# Mutating an antibody Fv against an actinomycete DUF4177 protein

The surface covered by this Fv was a helix at the target's N-terminus, carrying both hydrophobic side chains and lysines, together with a nearby histidine-containing loop. The target was a DUF4177 domain-containing protein from Actinomycetes. All structures and binding effects described here were computed, and none was measured.

Target sequence: MGIFKDAKANTASADAQKAAQAGQTVFVARFNYPATHHGLSGQIADWSVQIQAVESAGWRVEHFSVAADTKGRPEAYVMFRRH

Starting design: VH: EVQLQESGPSLVKPSQTLSLTCSVTGDSIKNGISSWIRKFPGNKLEYMGYIYYDGKTYYHPSLKSRISITRDTSKNQHYLQLSSVTTEDTATYYCANNEGEYWGEGTLVTVSA VL: DIVLTQSPATLSVTPGDSVSLSCRASQSVSDDLHWYQQKSHESPRLLIKYANELLSGIPSRFSGSGSGTDFTLSINSVETEDFGMYFCQQVHSNPITFGGGTKLEIK

In silico complex, binder last:
């Protein structure tokens, strides 16, 4: 796994850990558009890596939503609950 | 439209500190990666480092003792400081956003006595 | 340091030709390889991330393939706007490194 994906995973994990230490029972994260041409079916590894990091920190995805930003670029909004 | 623009001196003397500013418009740097890359004479590119939104930095190991990348999210700017420069630091310096999706125009910095 | 060797150094073609540019890594970089274009007097432009993920706004005539140590950038039916320098970049391990570039020029 590359340097940028490692940085994103580490930050996602740290944010999730901080939320748990603060006593949160719900954690919501936004995962930015990876700026790739998504005309093809397949894994969005950028999002997978960050979601996995949050779940490994003791959270579980409860809701997953996608919205477009003002330029039509998809972004993920993921609600996690303590696991 | 996202735009990045480098600013700073074009001529620096050996042993001084090179300081450059990247000004970003059209998107916030608050939640992204802010990076610096340089191109030497002869078309060799070097990734100098970045700062991520959590404040963590990555620096090229050969520059680690001389480089500092910082940012001011209220001004939507990020900065490069490279200390103790030599003529080997003469290059075109670029700022870039995220994983290289947007680049500034580049600024030539010459280190000369 | 991971060395990226690009070949050929220069590739002379006529518009309409299809071409392949090679990038070979000194050790495996998995799929952590990006491709850039840089035209004269312009900044680098990211074309492809992670070997084969085409950036939004890049023409579909560009494609990337490979993993590990051998990577290819392909341009199907070169257009006049495609002439310039092409660089590969590995983002697998520190330090991040670029290849020496391939110049694509008109024949």
């Amino acid at each position: 796994m590359g340097i940028f994906k490692d940085a994103k995973a580490n930050t996602a994990s740290a944010d999730a850990q901080k939320a748990a230490q603060a006593g949160q029972t719900v954690f919501v994260a936004r995962f930015n558009y990876p700026a790739t041409h998504h005309g093809l079916s397949g894994q969005i590894a950028d999002w997978s890596v960050q979601i996995q990091a949050v779940e490994s920190a003791g959270w579980r995805v409860e809701h997953f939503s996608v919205a477009a930003d003002t330029k039509g670029r998809p972004e993920a909004y993921v609600m996690f609950r303590r696991h | 439209e996202v735009q990045l623009q480098e600013s700073g001196p074009s001529l620096v003397k050996p042993s001084q500190t090179l300081s450059l500013t990247c000004s970003v418009t059209g998107d916030s740097i608050k939640n992204g990666i802010s990076s610096w890359i340089r191109k030497f004479p002869g078309n060799k590119l070097e990734y100098m480092g970045y700062i991520y939104y959590d404040g963590k930095t990555y620096y090229h190991p050969s520059l680690k003792s001389r480089i500092s990348i910082t940012r001011d999210t209220s001004k939507n700017q990020h900065y490069l400081q490279l200390s103790s420069v030599t003529t080997e630091d003469t290059a075109t310096y670029y700022c870039a956003n995220n994983e290289g999706e947007y680049w500034g125009e580049g600024t030539l910095v010459t280190v000369s006595a | 340091d991971i060395v990226l060797t690009q070949s050929p150094a220069t590739l002379s073609v006529t518009p309409g030709d299809s071409v392949s540019l090679s990038c070979r890594a000194s050790q495996s970089v998995s799929d952590d390889l990006h491709w850039y274009q840089q035209k004269s007097h312009e900044s680098p432009r990211l074309l492809i991330k992670y070997a084969n993920e085409l950036l939004s706004g890049i023409p579909s005539r560009f494609s990337g393939s490979g993993s590990g140590t051998d990577f290819t950038l392909s341009i199907n039916s070169v257009e006049t706007e495609d002439f310039g320098m092409y660089f590969c970049q590995q983002v697998h391990s520190n330090p991040i490194t670029f290849g020496g570039g391939t110049k694509l020029e008109i024949k």

Binder residues carry H: for the heavy chain or L: for the light chain, and residues without a prefix belong to the target. Numbering runs sequentially along each chain. Every round was built on the best design so far and compared with it.

## Round 1: H:Y52E/L:D32H

H:Y52E/L:D32H ranked far worse. In CDR-H2, H:Tyr52 had lain against Ala7, Lys8 and Thr11, while L:Asp32 in CDR-L1 had hydrogen-bonded to the Gly2 backbone. The variant could not be placed reliably, so its contacts were unknown. Glutamate may have been a poor substitute for a broad ring against the helix, but either mutation could have been responsible.

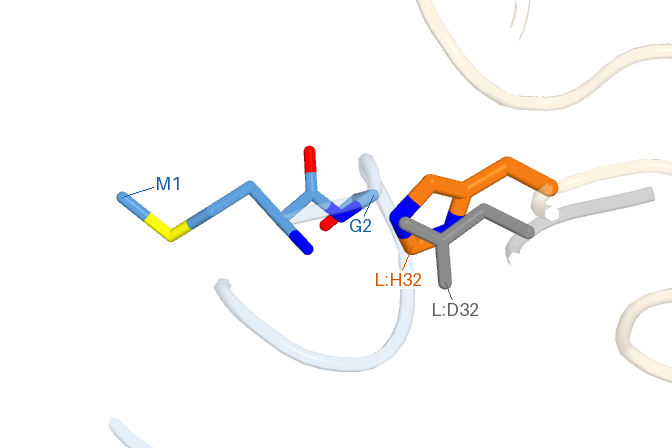
L:D32H near target Met1 and Gly2, with the old side chain in gray, the new one in orange and target residues in blue. These views use one predicted model apiece and draw its polar contacts as dashes; only those that persist from model to model count as bonds in the text.

## Round 2: L:Y50Q/L:S93V

This pair was predicted to bind more weakly. The CDR-L2 ring of L:Tyr50 had rested on Lys5, and L:Ser93 in CDR-L3 had only grazed Ile3. No trustworthy complex emerged. Aromatic rings pack well along lysine's hydrocarbon stem, so losing the tyrosine was one possible cause.

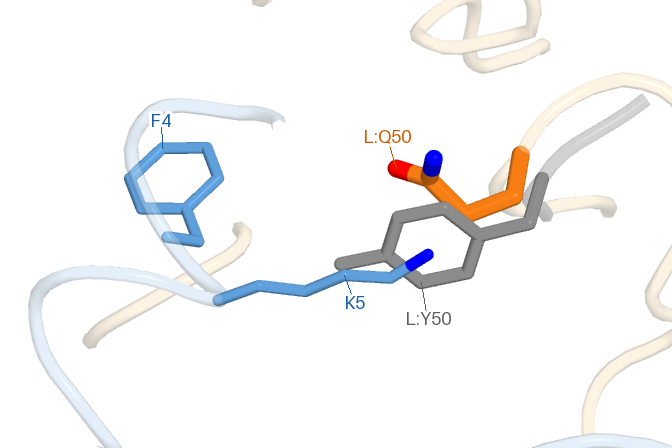
L:Y50Q with target Phe4 and Lys5.

## Round 3: L:E53D/L:I96V

Shortening two side chains with L:E53D/L:I96V was expected to reduce affinity. L:Asp53 in CDR-L2 kept the contact with Thr36. In CDR-L3, however, L:Ile96 had reached both Ile3 and Phe4, whereas valine reached only Ile3. H:Asp54 also stopped packing against Thr11. Thinner hydrophobic cover over Phe4 plausibly contributed.

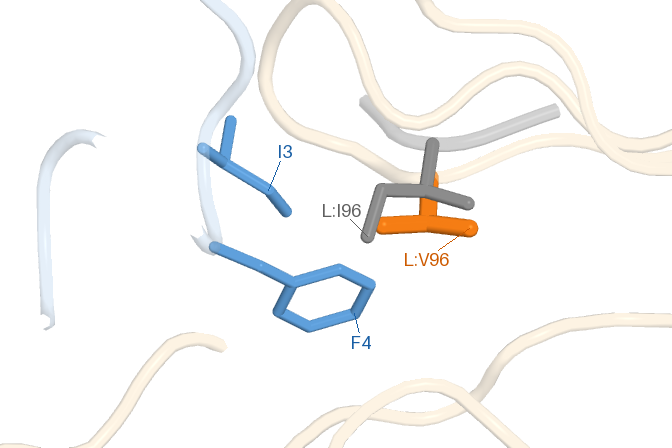
L:I96V beside target Ile3 and Phe4.

## Round 4: H:I33F/L:V91I

H:I33F/L:V91I ranked better and became the best design so far. In CDR-H1, H:Ile33 had touched only Phe4, but phenylalanine extended to Ala7 and Lys8 as well. L:Ile91 in CDR-L3 preserved valine's Phe4 contact and its main-chain hydrogen bond with Ile3. Elsewhere, H:Asn31 gained a backbone hydrogen bond to Asn32, and H:Tyr52 lost Ala7. Fuller nonpolar packing around Phe4 probably helped, though neither mutation was tested alone.

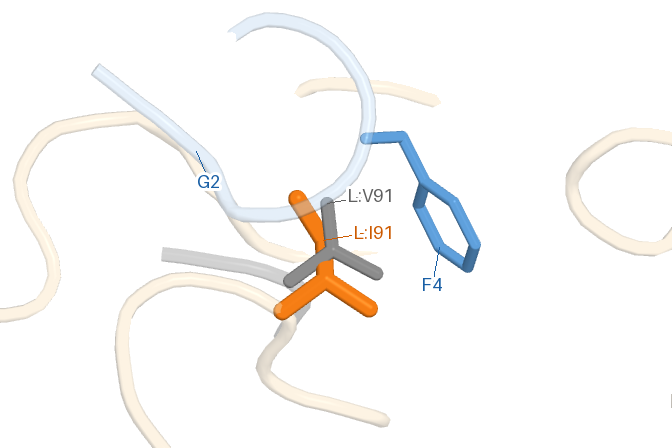
L:V91I near target Gly2 and Phe4.

## Round 5: H:Y52S/H:N98I

Predicted binding was much weaker with H:Y52S/H:N98I. Serine only brushed Thr11, where H:Tyr52 had covered Lys8 and Thr11. In CDR-H3, H:Ile98 pressed against Phe4, which asparagine had hardly reached, but the binder shifted. H:Phe33 and H:Tyr50 both came off Phe4, the latter picking up Ala7, and H:Asp27 lost its salt bridge with Arg73. The new hydrophobic contact apparently could not offset those losses.

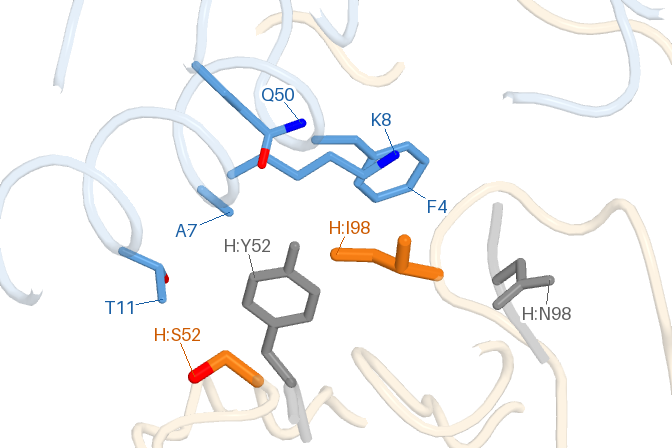
H:Y52S/H:N98I with target Phe4, Ala7, Lys8, Thr11 and Gln50.

## Round 6: H:F33W

On its own, H:F33W ranked far worse. Tryptophan retained Phe4 and Lys8 but lost Ala7. H:Glu99 lost its salt bridge with Lys8, and relief from its like-charge neighbor Asp46 did not rescue the design. The indole was probably too bulky for the space that phenylalanine filled.

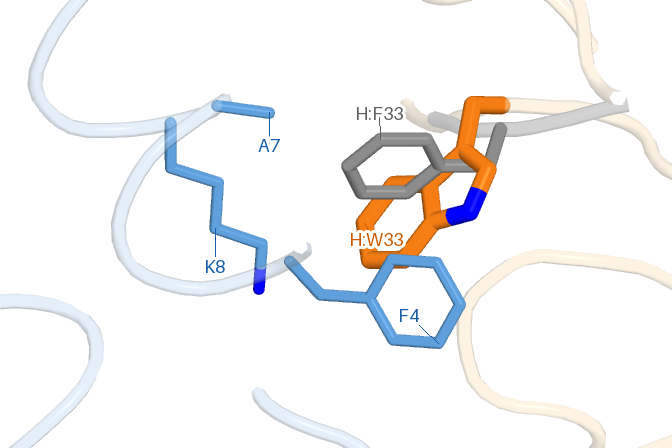
H:F33W against target Phe4, Ala7 and Lys8.

## Round 7: L:L55F

L:L55F left the ranking essentially unchanged and was not kept. At this CDR-L2 position, leucine had contacted Thr36, whereas phenylalanine contacted Ala35, and L:Asp32 stopped packing against Gly2. The larger ring seemed merely to trade one loop contact for another.

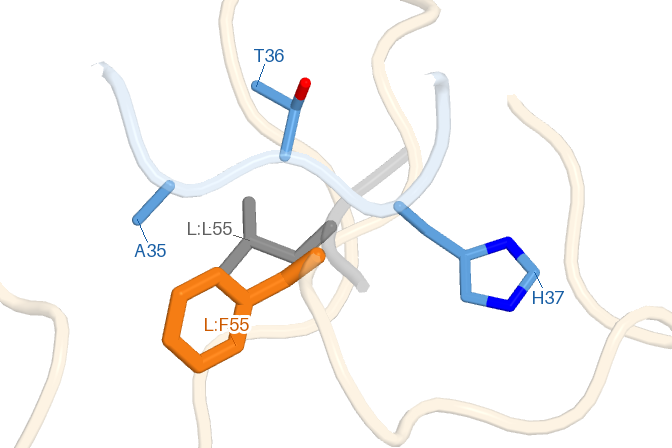
L:L55F beside target Ala35, Thr36 and His37.

## Round 8: L:L55I

With L:L55I, predicted affinity again stayed about level, so leucine remained. Isoleucine also swapped Thr36 for Ala35. Hydrogen bonds appeared from L:Lys49 to the Pro34 backbone and from L:Ser56 to Tyr33, without a net benefit. Hydrophobic shape appeared to matter little here.

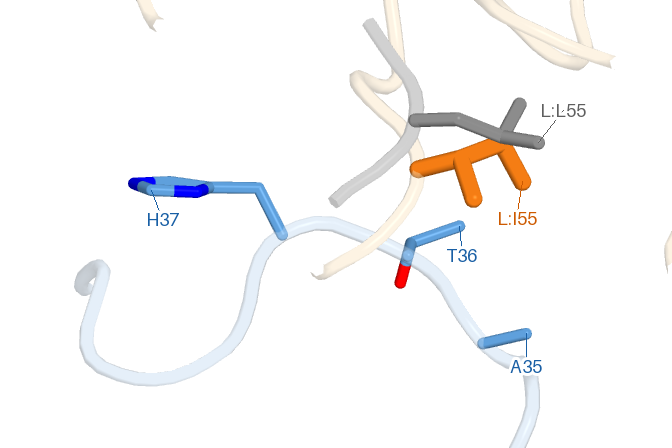
L:L55I alongside target Ala35, Thr36 and His37.

## Round 9: H:D54L/H:E101G

These mutations were expected to reduce affinity sharply. H:Asp54 in CDR-H2 had hydrogen-bonded to Thr11, which leucine could only lean against. Glycine in CDR-H3 gave up the contact between H:Glu101 and Ala35 and may have loosened that binder loop. H:Tyr52 regained Ala7, but H:Asn31 lost its bond to Asn32. Each mutation removed an interaction, and their costs could not be separated.

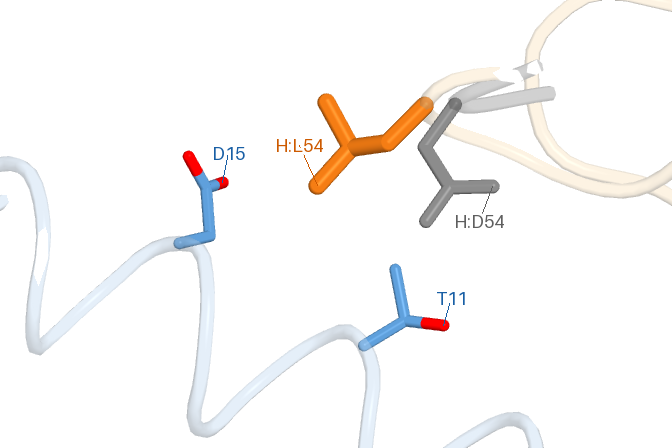
H:D54L near target Thr11 and Asp15.

## Round 10: H:N31F/H:Y53F

The design carrying H:N31F/H:Y53F ranked worse. H:Phe31 in CDR-H1 kept the backbone bond to Asn32 and added packing on Arg30, while H:Phe53 in CDR-H2 stayed against Thr11. H:Tyr50 also reached Ile3, and H:Tyr52 reached Ala7. These gains did not explain the decline, although removing polar groups beside a polar surface might have been costly.

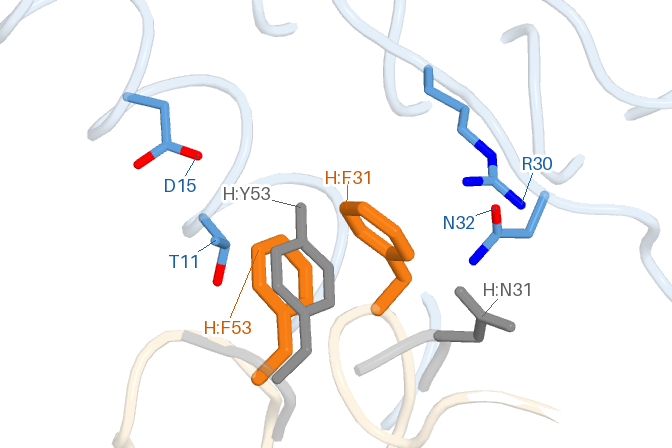
H:N31F/H:Y53F with target Thr11, Asp15, Arg30 and Asn32.

## Round 11: H:Y50R/L:L54P

H:Y50R/L:L54P was predicted to bind far more weakly. H:Tyr50 in CDR-H2 had formed part of the wall around Phe4, and L:Leu54 had only skimmed Thr36. No dependable binding geometry was found. Arginine would have brought charge into a hydrophobic cluster, and proline could have distorted CDR-L2.

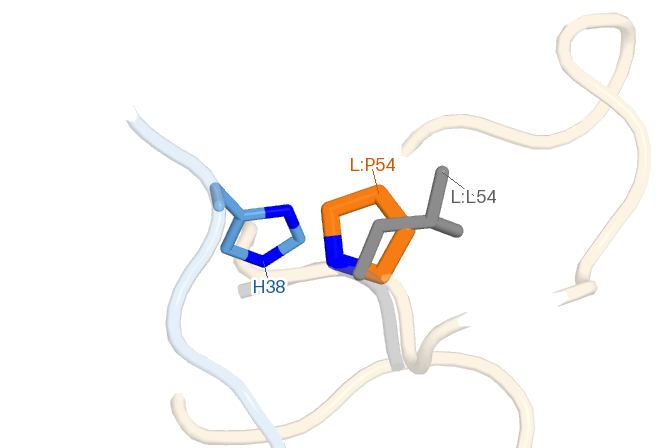
L:L54P near target His38, with the variant laid onto the earlier design's pose.

## Round 12: H:G55D/H:K56T

H:G55D/H:K56T was expected to enhance affinity, and both CDR-H2 mutations were carried forward. Neither H:Gly55 nor H:Asp55 held a lasting target contact, and H:Thr56 grazed Thr11 where lysine had grazed Ala14. Nearby, H:Tyr53 gained a hydrogen bond to Asp15. The benefit was probably indirect, through the shape of CDR-H2 or a more negative charge facing the lysine-bearing helix.

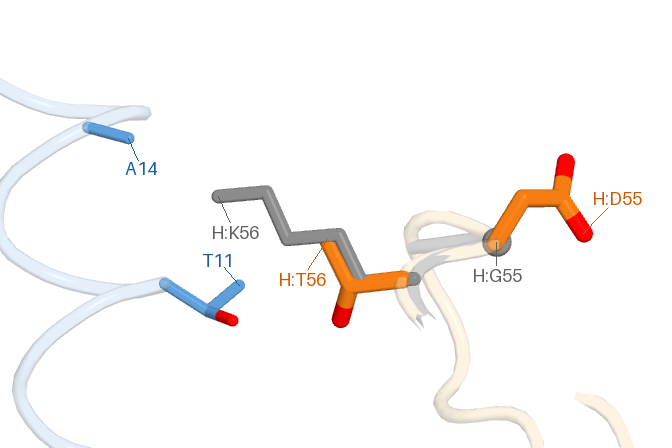
H:G55D/H:K56T near target Thr11 and Ala14.

## Round 13: L:L55E

The single mutation L:L55E ranked better and was kept. Glutamate gave up leucine's Thr36 contact and only just reached His38, but hydrogen bonds formed around it: H:Asn98 to Tyr33, L:Lys49 to the Ala35 backbone, and L:Tyr50 to Lys5. Packing was lost between H:Tyr47 and Phe4, L:Asp32 and Gly2, and L:Lys49 and Thr36. Since hydrophobic replacements had made little difference, the carboxylate may have helped by organizing its polar neighbors.

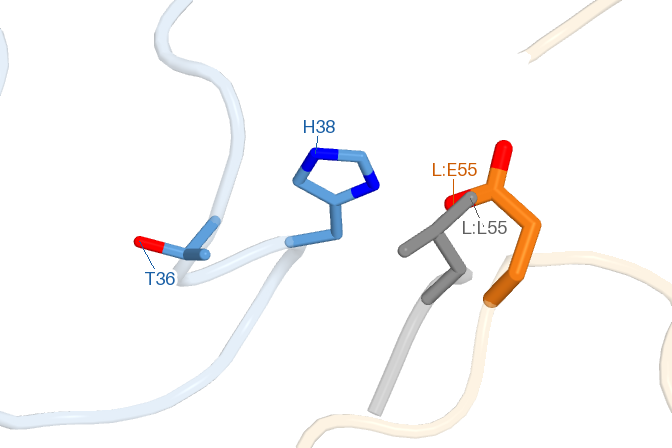
L:L55E with target Thr36 and His38.

## Round 14: L:D32N/L:S93L

A large drop in predicted affinity followed L:D32N/L:S93L. L:Asn32 hydrogen-bonded to the Gly2 backbone, where aspartate by now only brushed Met1 and Gly2. L:Leu93 touched Ile3 as lightly as serine had. Farther away, the bonds from H:Asn98 to Tyr33 and L:Lys49 to Ala35 disappeared, as did H:Asp27's contact with Lys71. Losing a negative charge near the target's N-terminus may have hurt, but the local contacts did not explain the drop.

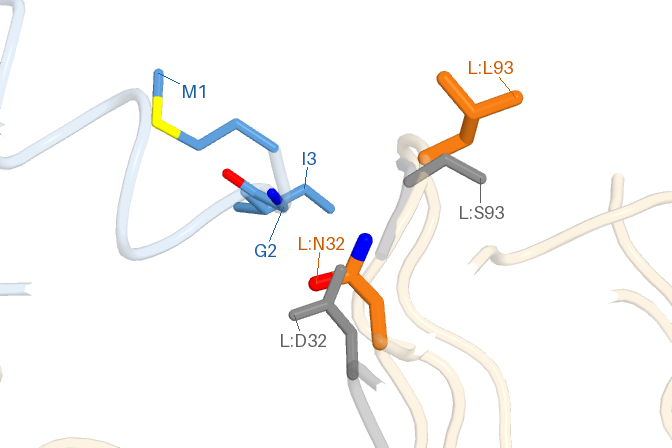
L:D32N/L:S93L beside target Met1, Gly2 and Ile3.

## Round 15: H:F33Y/L:D32N

H:F33Y/L:D32N also ranked far worse. H:Phe33 had nestled among Phe4, Ala7 and Lys8, and L:Asp32 had sat at the fringe by Met1 and Gly2. The variant's position on the target was uncertain. An added hydroxyl could have crowded the site, as tryptophan seemed to, but L:D32N had also been part of the previous decline.

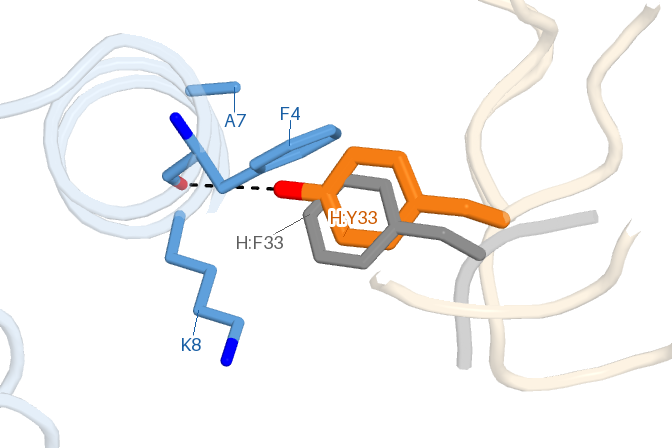
H:F33Y with target Phe4, Ala7 and Lys8.

## Round 16: L:I91T

L:I91T alone was predicted to bind much more weakly. Threonine kept both the main-chain bond with Ile3 and the contact with Phe4, yet the distant Tyr33, Ala35 and Lys71 interactions lost in round 14 vanished again. Valine and isoleucine had offered Phe4 a purely nonpolar surface, so a hydroxyl there was probably unfavorable.

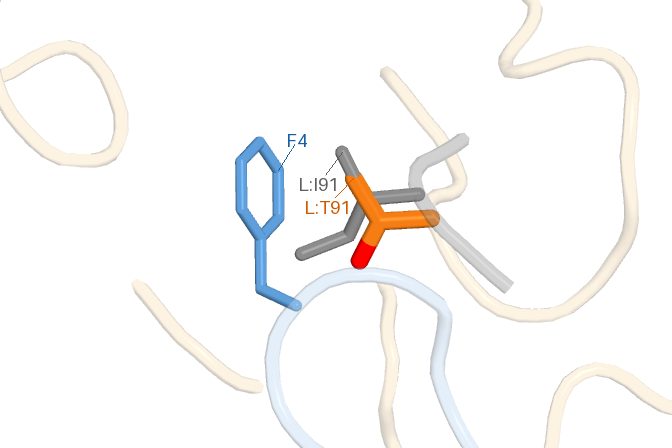
L:I91T against target Phe4.

## Round 17: H:Y53R

H:Y53R was expected to reduce affinity. Arginine packed on Thr11 as tyrosine had and added a salt bridge with Asp15, but the same interactions with Tyr33, Ala35 and Lys71 were lost. A likely exposed ion pair may have been worth too little to make up for them.

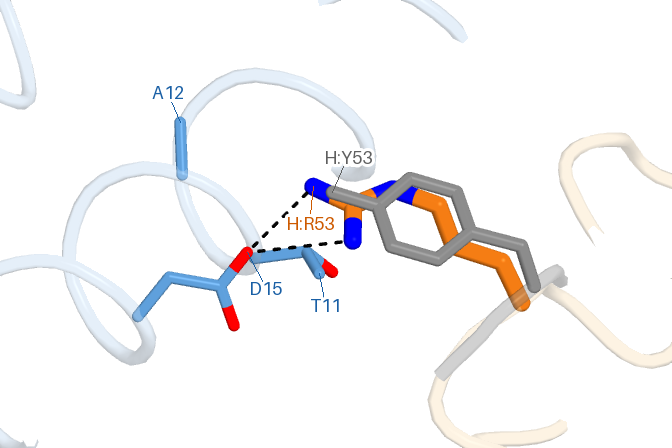
H:Y53R near target Thr11, Ala12 and Asp15.

## Round 18: H:N98F/L:S93F

The ranking was far worse for H:N98F/L:S93F. H:Asn98 had hydrogen-bonded to Tyr33, and L:Ser93 had made only glancing contact with Ile3. No reliable arrangement of the complex resulted. Phenylalanine's side chain could not have made that hydrogen bond, and either ring may have been too large.

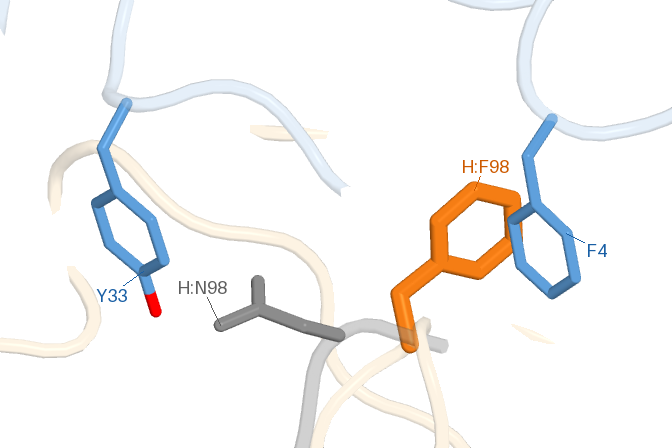
H:N98F near target Phe4 and Tyr33, with the variant laid onto the earlier design's pose.

## The final design

The best design overall came from round 13 and combined H:I33F/H:G55D/H:K56T/L:L55E/L:V91I. It ranked far better than the start, and its interface was predicted with confidence.

Final sequence: VH: EVQLQESGPSLVKPSQTLSLTCSVTGDSIKNGFSSWIRKFPGNKLEYMGYIYYDDTTYYHPSLKSRISITRDTSKNQHYLQLSSVTTEDTATYYCANNEGEYWGEGTLVTVSA VL: DIVLTQSPATLSVTPGDSVSLSCRASQSVSDDLHWYQQKSHESPRLLIKYANELESGIPSRFSGSGSGTDFTLSINSVETEDFGMYFCQQIHSNPITFGGGTKLEIK

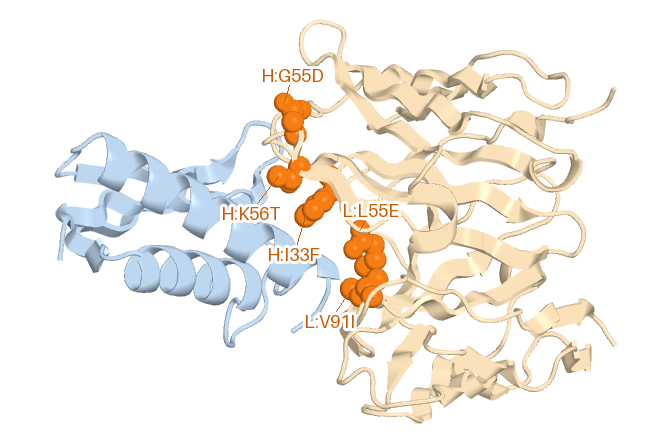
The whole final complex, with the target in pale blue, the binder in pale orange and side chains that differ from the start as orange spheres.

## What this target wants from a binder

Above all, the predictions favored a snug hydrophobic enclosure for Phe4, built from H:Phe33, H:Tyr50, L:Ile91 and L:Ile96, with the last two also holding Ile3. Phenylalanine suited H:33 far better than tryptophan, and isoleucine suited L:91 far better than threonine.

Along the helix, they favored aromatic packing backed by polar contacts. H:Tyr52 covered Lys8 and Thr11, H:Tyr53 and H:Asp54 engaged Thr11, H:Glu99 paired with Lys8, and L:Tyr50 held Lys5. The H:Asp55/H:Thr56 pair helped with almost no direct contact.

At the target's histidine-containing loop, the favored design used hydrogen bonds: H:Asn98 to Tyr33, L:Lys49 to the Ala35 backbone, and L:Glu53 to the backbones of His37 and His38. Glutamate was preferred to leucine at neighboring L:55. At the edge, H:Gly26 bonded to Lys71 through its backbone and H:Asp27 paired with Arg73.

The predictions argued against arginine at H:53 and against adding polarity or excess bulk beside Phe4. Variants that replaced H:Tyr52 or L:Asp32, or put hydrophobic residues at H:98 or L:93, also ranked worse, although those mutations were only tested in pairs.